Target, a DUF6477 family protein from Ruegeria (possibly one domain of it): MQDLMTMITTLHRPRLLARAAKFGALDYNRDRHLQRILGYGALPGTGAALIRLMEMEKEVNELRQEEDAGYSLVRHLVLLIALLGEAQLYQASRASHLN

Starting binder, a 126-residue nanobody: QVQLVESGGGLVQAGDSLRLSCAASGRTSLTVNMAWFRQAPGKEREFVAAINRDGGSTYYADSVRGRFTISKDNAKNTVNLRMNSLKSEDTAIYYCAAKGPGISYSLPSGDDYDYWGQGTQVTVSS

The site was mostly helical. On the target, acidic Glu55, Glu59, Glu62 and Glu66 accompanied hydrophobic Met56, Val60 and Leu63. The site also included basic Arg36, Arg52 and Arg75, nonpolar Ile37, Leu38 and Val74, and a loop carrying Tyr40. The nanobody's first binding loop, CDR1, initially faced the acidic stretch, CDR2 touched target Tyr40 and Arg52, and CDR3 reached target Arg36 and Arg75.

All structures and binding effects here were computed, and none were measured. Numbering runs sequentially along each chain, without an antibody scheme, and substitutions always belong to the binder.

## Variant 1

Ser29Ala + Asp114Glu gave higher predicted affinity than the starting design and became the current lead. Ala29 kept serine's packing on target Glu55 and its hydrogen bond to target Arg52, which used the backbone and needed no hydroxyl. The longer Glu114 preserved the salt bridge to target Arg75. These unchanged contacts did not explain the gain.

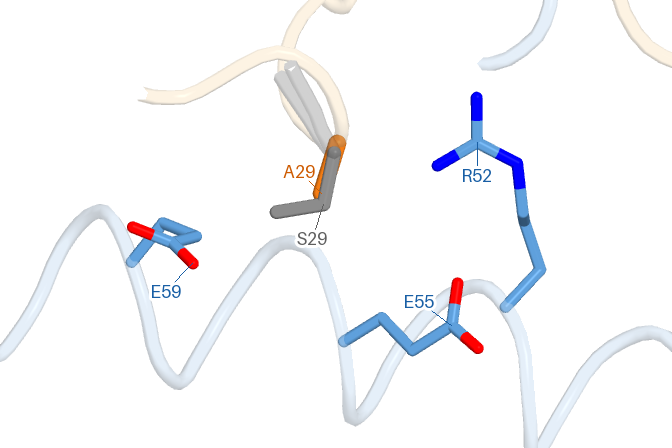
Ser29Ala beside target Arg52, Glu55 and Glu59, with the old side chain gray, the new one orange and target residues blue. Throughout, dashed lines are the polar contacts of just the one model drawn; the discussion ignores those that don't recur across predictions.

## Variant 2

Thr31Leu + Pro101Leu + Leu107Gly made predicted binding far weaker. No reliable pose emerged. In the lead, Thr31 and Pro101 had made backbone hydrogen bonds to target Arg52 and Arg75, respectively, with Pro101 also packing against target Met56 and Arg75. Losing proline's rigid ring may have unsettled CDR3.

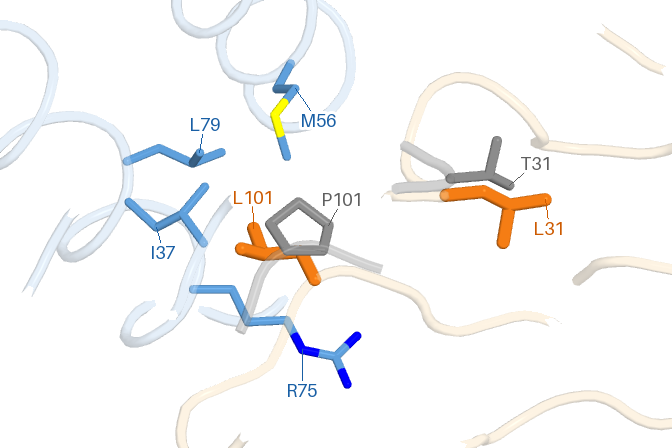
Pro101Leu and Thr31Leu, with target Ile37, Met56, Arg75 and Leu79.

## Variant 3

Arg27Lys + Tyr59Pro + Pro108Leu was expected to hurt badly, and the binder's placement was uncertain. Arg27 had formed salt bridges with target Glu59, Glu62 and Glu66, while binder Tyr59 had rested on target Tyr40. Lysine kept the charge, but moving prolines could have distorted the backbone.

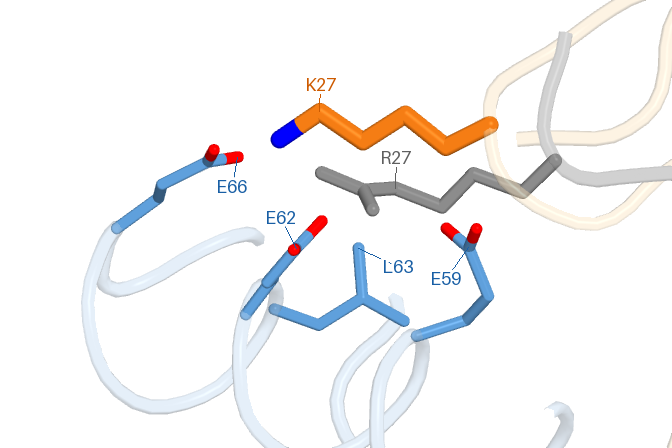
Arg27Lys laid onto the earlier pose, near target Glu59, Glu62, Leu63 and Glu66.

## Variant 4

With Lys99Tyr + Gly102Ser, predicted affinity was much lower. The model settled on no convincing complex. Lys99 had lacked a steady contact, but Gly102 had hydrogen-bonded, backbone to backbone, with target Arg36 and Ile37. Such a close approach may depend on glycine's small size and flexibility.

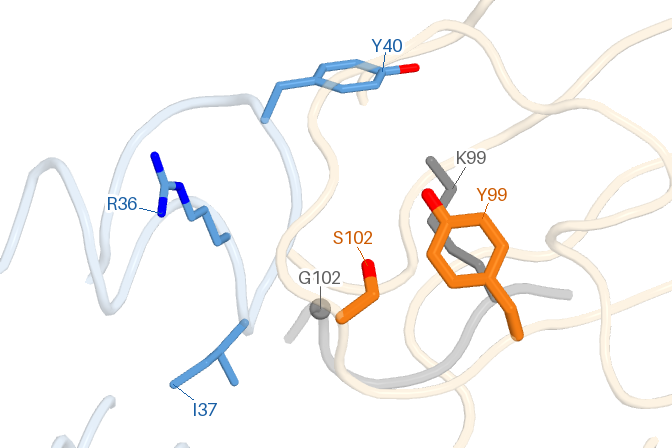
Gly102Ser and Lys99Tyr, with target Arg36, Ile37 and Tyr40.

## Variant 5

Thr31Ile + Ile103Thr strengthened predicted binding, and both substitutions were carried forward. Ile31 retained the backbone bond to target Arg52. Thr103 only grazed target Arg36 and Arg75, whereas isoleucine had packed on Arg75. Elsewhere, binder Ala29, Ser57 and Tyr105 gained packing on target Glu59, Tyr40 and Gly39, respectively, so the benefit may have been indirect.

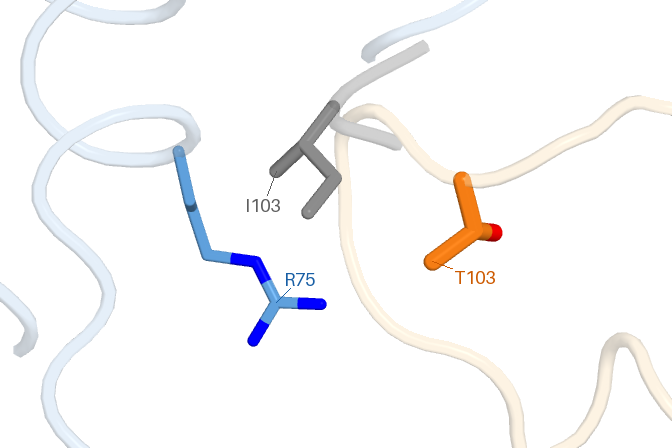
Ile103Thr beside target Arg75, with the old binder laid onto the new pose.

## Variant 6

Pro101Lys + Thr103Asp sharply lowered predicted affinity. Pro101 had nestled among target Ile37, Met56, Arg75 and Leu79 and hydrogen-bonded to Arg75; lysine held none of these contacts. A long, flexible, charged chain was probably a poor replacement for a compact ring there. Asp103 merely brushed target Arg36.

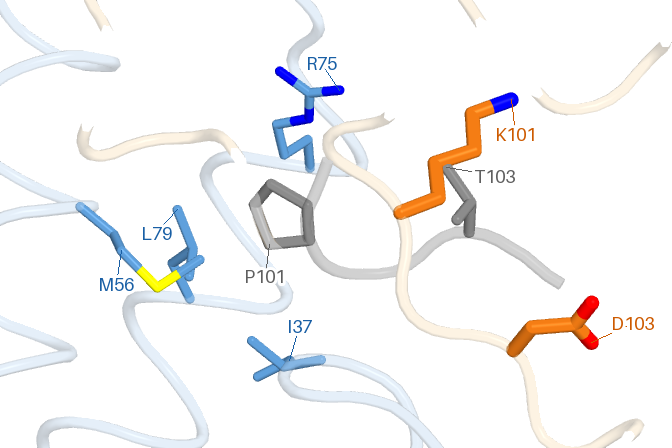
Pro101Lys and Thr103Asp, with target Ile37, Met56, Arg75 and Leu79.

## Variant 7

Arg27Tyr + Thr58Ile + Ser104Val was expected to help and became the current lead. Tyr27 still packed on target Glu59 and Leu63, but exchanged arginine's salt bridges for a hydrogen bond to target Glu66. Its ring and hydroxyl plausibly suited this partly greasy, partly acidic surface. Ile58 and Val104 had little or no target contact.

Binder Ala29 gained a backbone bond to target Glu59, Leu30 reached target Val60, and Gly102 regained its bond to target Ile37, although Tyr105 left target Gly39 and Tyr40. No single substitution could be credited.

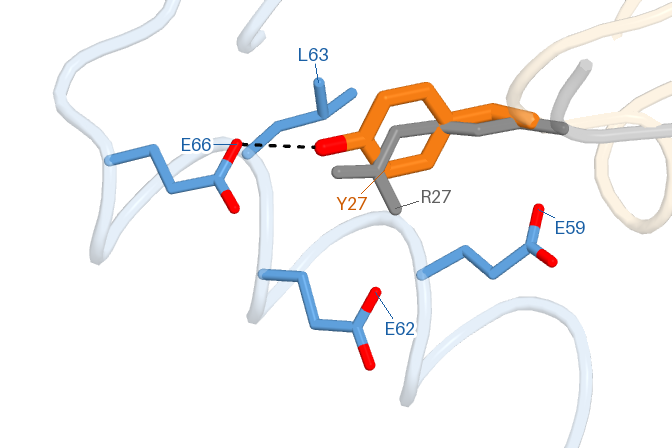
Arg27Tyr among target Glu59, Glu62, Leu63 and Glu66.

## Variant 8

Predicted binding was far weaker for Ala29Gly + Pro101Leu + Gly102Trp. It yielded no dependable pose. All three original residues had made backbone hydrogen bonds to the target. Glycine may have loosened CDR1, while two bulky side chains probably crowded CDR3's approach to target Arg36, Ile37 and Arg75.

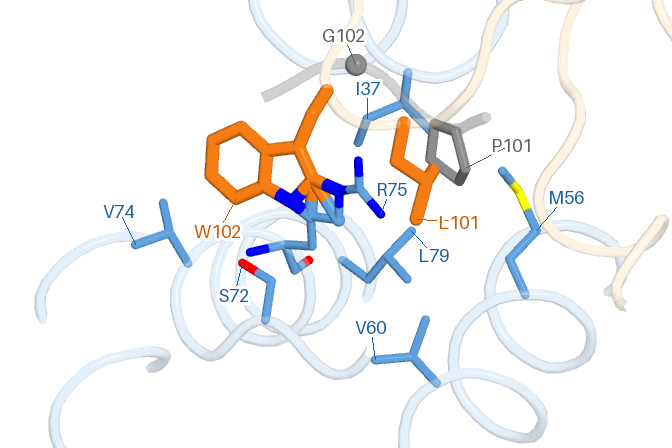
Gly102Trp and Pro101Leu, with target residues including Ile37, Met56, Val74 and Arg75.

## Variant 9

Tyr27Arg + Asn52Tyr lowered predicted affinity. Arg27 recovered its salt bridges to the target glutamates, and Tyr52 packed on target Gly39 and Tyr40, improving on asparagine's faint contact. However, binder Ala29 lost its bond to target Glu59, and Leu30 left target Val60. Close seating of CDR1 may have mattered more than added charge pairs.

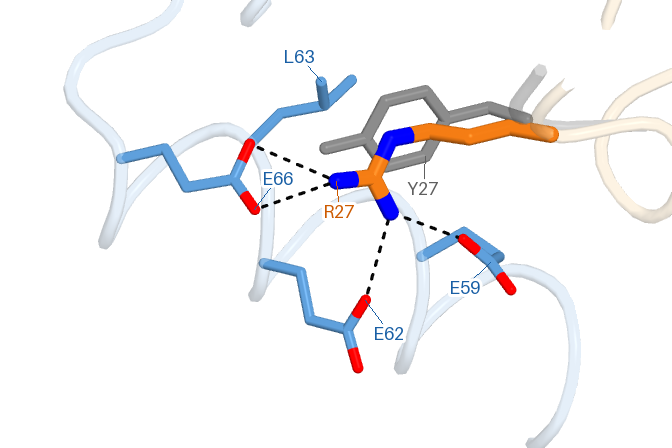
Tyr27Arg among target Glu59, Glu62, Leu63 and Glu66.

## Variant 10

Val32Lys + Tyr105Met was expected to hurt greatly. No trustworthy docking was found. Val32 had packed on target Leu38, and Tyr105 on target Val74. Methionine remained hydrophobic, but lysine put a charge at a nonpolar contact, where shedding its water would probably be costly.

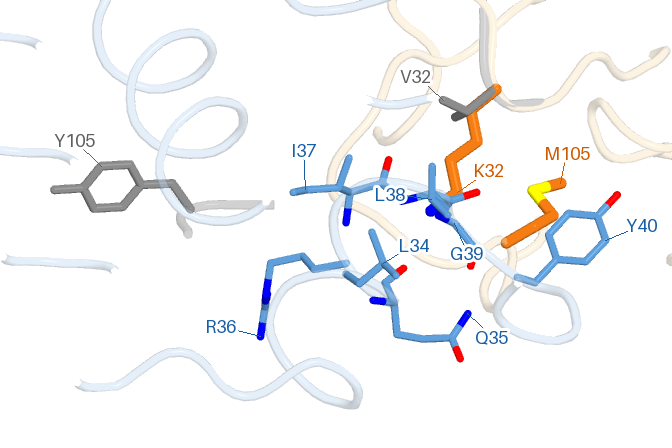
Val32Lys and Tyr105Met laid onto the earlier pose, along target Leu34 through Tyr40.

## Variant 11

Asn33Val + Ser106Ile left predicted binding much weaker. Val33 packed on target Tyr40, which asparagine had only skimmed, but Ile106 lost serine's backbone bond to target Arg36. Binder Gly102 also lost its bond to target Ile37, and Tyr105 left target Val74, suggesting that CDR3 had shifted.

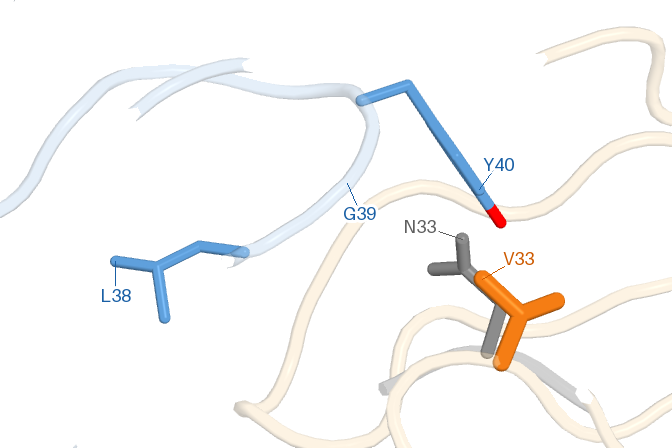
Asn33Val beside target Leu38, Gly39 and Tyr40.

## Variant 12

Predicted affinity fell steeply with Gly100Ser + Ser106Pro. Ser100, like glycine before it, scarcely met the target. Pro106 lost the backbone bond to target Arg36, and neighbouring Tyr105 again left target Val74. As with isoleucine, a nonpolar, conformationally restricted residue at position 106 may have reshaped the loop.

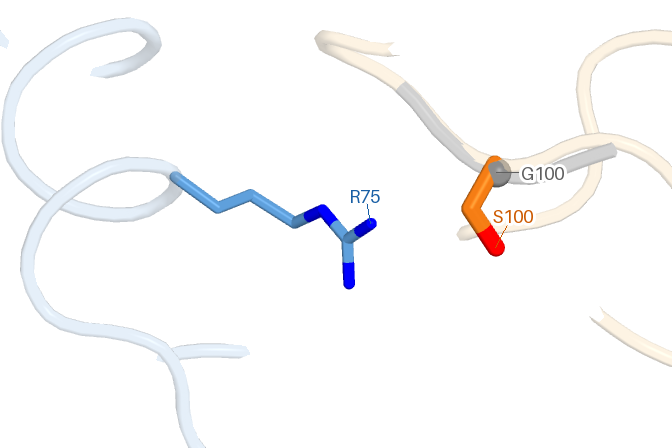
Gly100Ser near target Arg75.

## Variant 13

Tyr27Val + Val32Glu + Thr103Trp produced far weaker predicted binding, with no credible pose to inspect. Valine could not offer tyrosine's hydrogen bond to target Glu66, and glutamate brought charge to the contact with target Leu38. Tryptophan may have been too large where Thr103 had packed on target Val74 and Arg75.

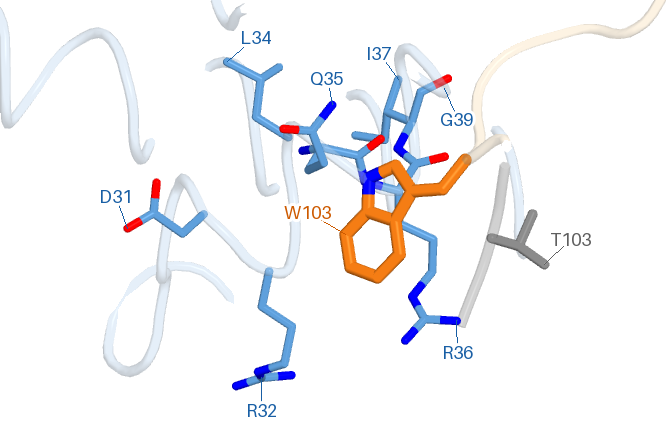
Thr103Trp laid onto the earlier pose, near target residues including Gln35, Arg36 and Ile37.

## Variant 14

Pro101Gly + Tyr115Arg was expected to hurt substantially. Gly101 kept the backbone bond to target Arg75 but lost proline's packing on target Met56 and Arg75, suggesting that the ring itself mattered. Binder Gly102 lost its bond to target Ile37, and Thr103 lost its packing. Arg115 lacked even tyrosine's light touch on target Arg75.

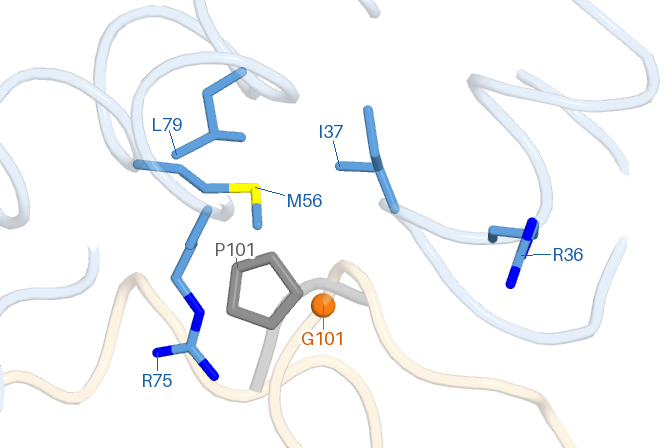
Pro101Gly, with target Arg36, Ile37, Met56, Arg75 and Leu79.

## Variant 15

For Ile31Asp + Pro101Thr, predicted affinity was far lower. The complex could not be modelled with confidence. Ile31 had hydrogen-bonded to target Arg52 through its backbone, and aspartate may have been repelled by nearby target Glu55. Threonine, like the other replacements at position 101, lacked proline's ring.

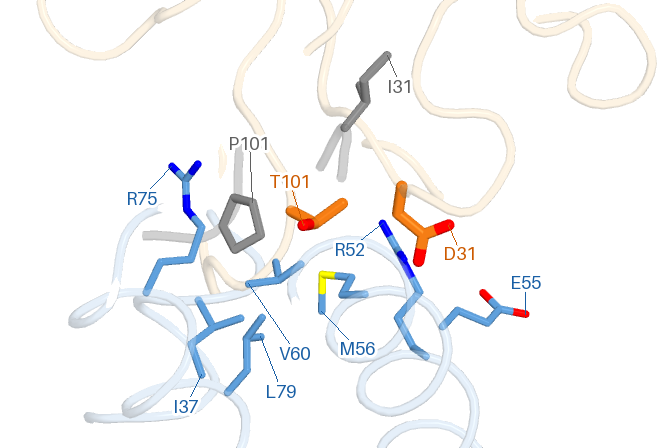
Pro101Thr and Ile31Asp laid onto the earlier pose, with target residues including Arg52, Glu55, Met56 and Arg75.

## Variant 16

Ala29Met + Asn33Val + Ile51Val greatly weakened predicted binding. Met29 kept alanine's contacts with target Glu55 and Glu59 but lost the backbone bond to target Arg52, perhaps because of its bulk. Val33 hardly touched the target, and position 51 stayed out of contact. New CDR2 salt bridges appeared, but binder Gly102 lost its bond to target Ile37, and Thr103 lost its packing.

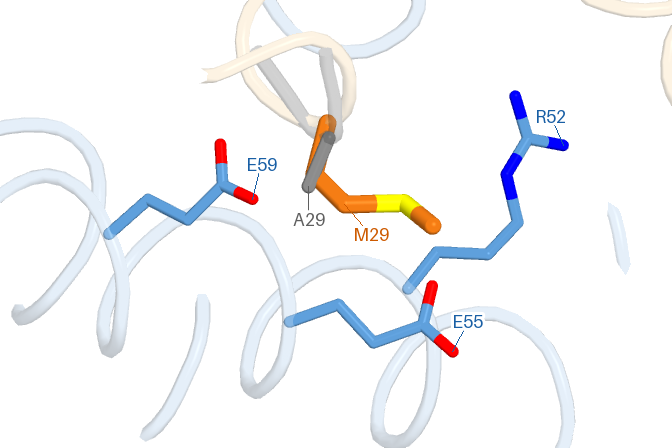
Ala29Met beside target Arg52, Glu55 and Glu59.

## Variant 17

Tyr27Arg + Asn33Tyr + Gly102Trp was expected to hurt severely, and its pose remained unresolved. Arginine at position 27 had been compatible with docking before, so suspicion fell on the new aromatic residues. Trp102 in particular may have blocked the backbone pairing with target Arg36 and Ile37.

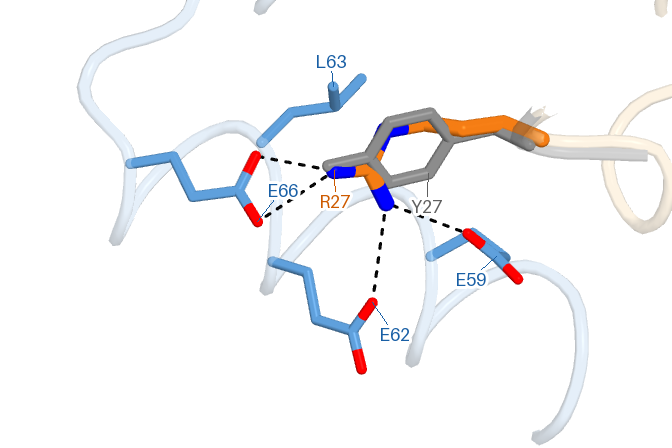
Tyr27Arg, with target Glu59, Glu62, Leu63 and Glu66.

## Variant 18

Tyr27Arg + Thr103Asp gave weaker predicted binding. Arg27's salt bridges returned, again at the apparent expense of Ala29's bond to target Glu59 and Leu30's packing on target Val60. Asp103 gave up threonine's packing on target Val74 and Arg75 without forming a salt bridge, and Gly102 lost its bond to target Ile37.

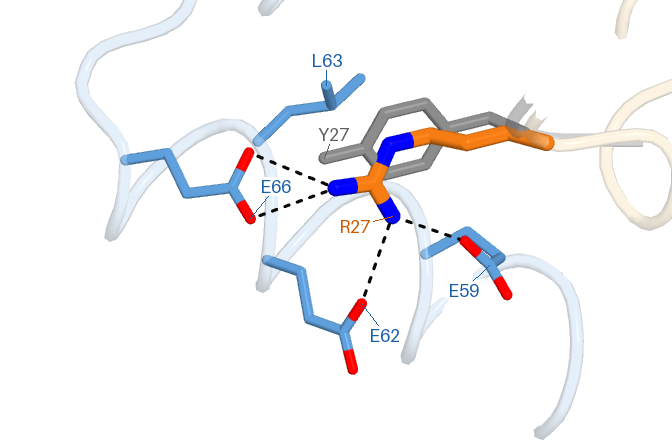
Tyr27Arg near target Glu59, Glu62, Leu63 and Glu66.

## The resulting design

Variant 7 was the best overall: QVQLVESGGGLVQAGDSLRLSCAASGYTALIVNMAWFRQAPGKEREFVAAINRDGGSIYYADSVRGRFTISKDNAKNTVNLRMNSLKSEDTAIYYCAAKGPGTVYSLPSGDDYEYWGQGTQVTVSS

It carried Arg27Tyr + Ser29Ala + Thr31Ile + Thr58Ile + Ile103Thr + Ser104Val + Asp114Glu. Its predicted affinity was far higher than the starting design's, although the modelled interface was only moderately confident.

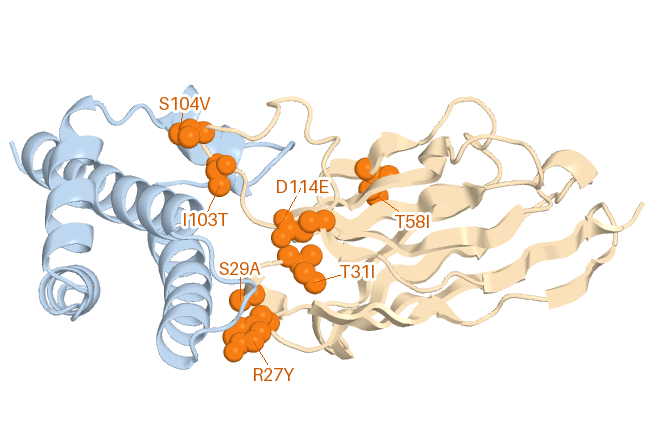
The final complex, with the target pale blue, the binder pale orange and side chains that differ from the start as orange spheres.

## What this target wants from a binder

Because substitutions always came in groups, preferences at individual positions remained inferences. In CDR1, the predictions favored Tyr27 against target Leu63 and Glu66, a small Ala29 beside target Glu55 and Glu59, and hydrophobic Leu30 and Val32 against target Met56 and Leu38, respectively. The backbones of Ala29 and Ile31 held target Arg52.

In CDR3, they favored rigid Pro101 against target Met56 and Arg75, with Gly102 and Ser106 placed to make backbone bonds around target Arg36. Modest, neutral Thr103 and aromatic Tyr105 covered target Val74, while acidic Glu114 paired with target Arg75.

The predictions argued against replacing binder Pro101, Gly102 or Ser106, putting charge at position 32, or adding bulk at position 29. They favored close backbone pairing and snug packing in these loops over extra salt bridges.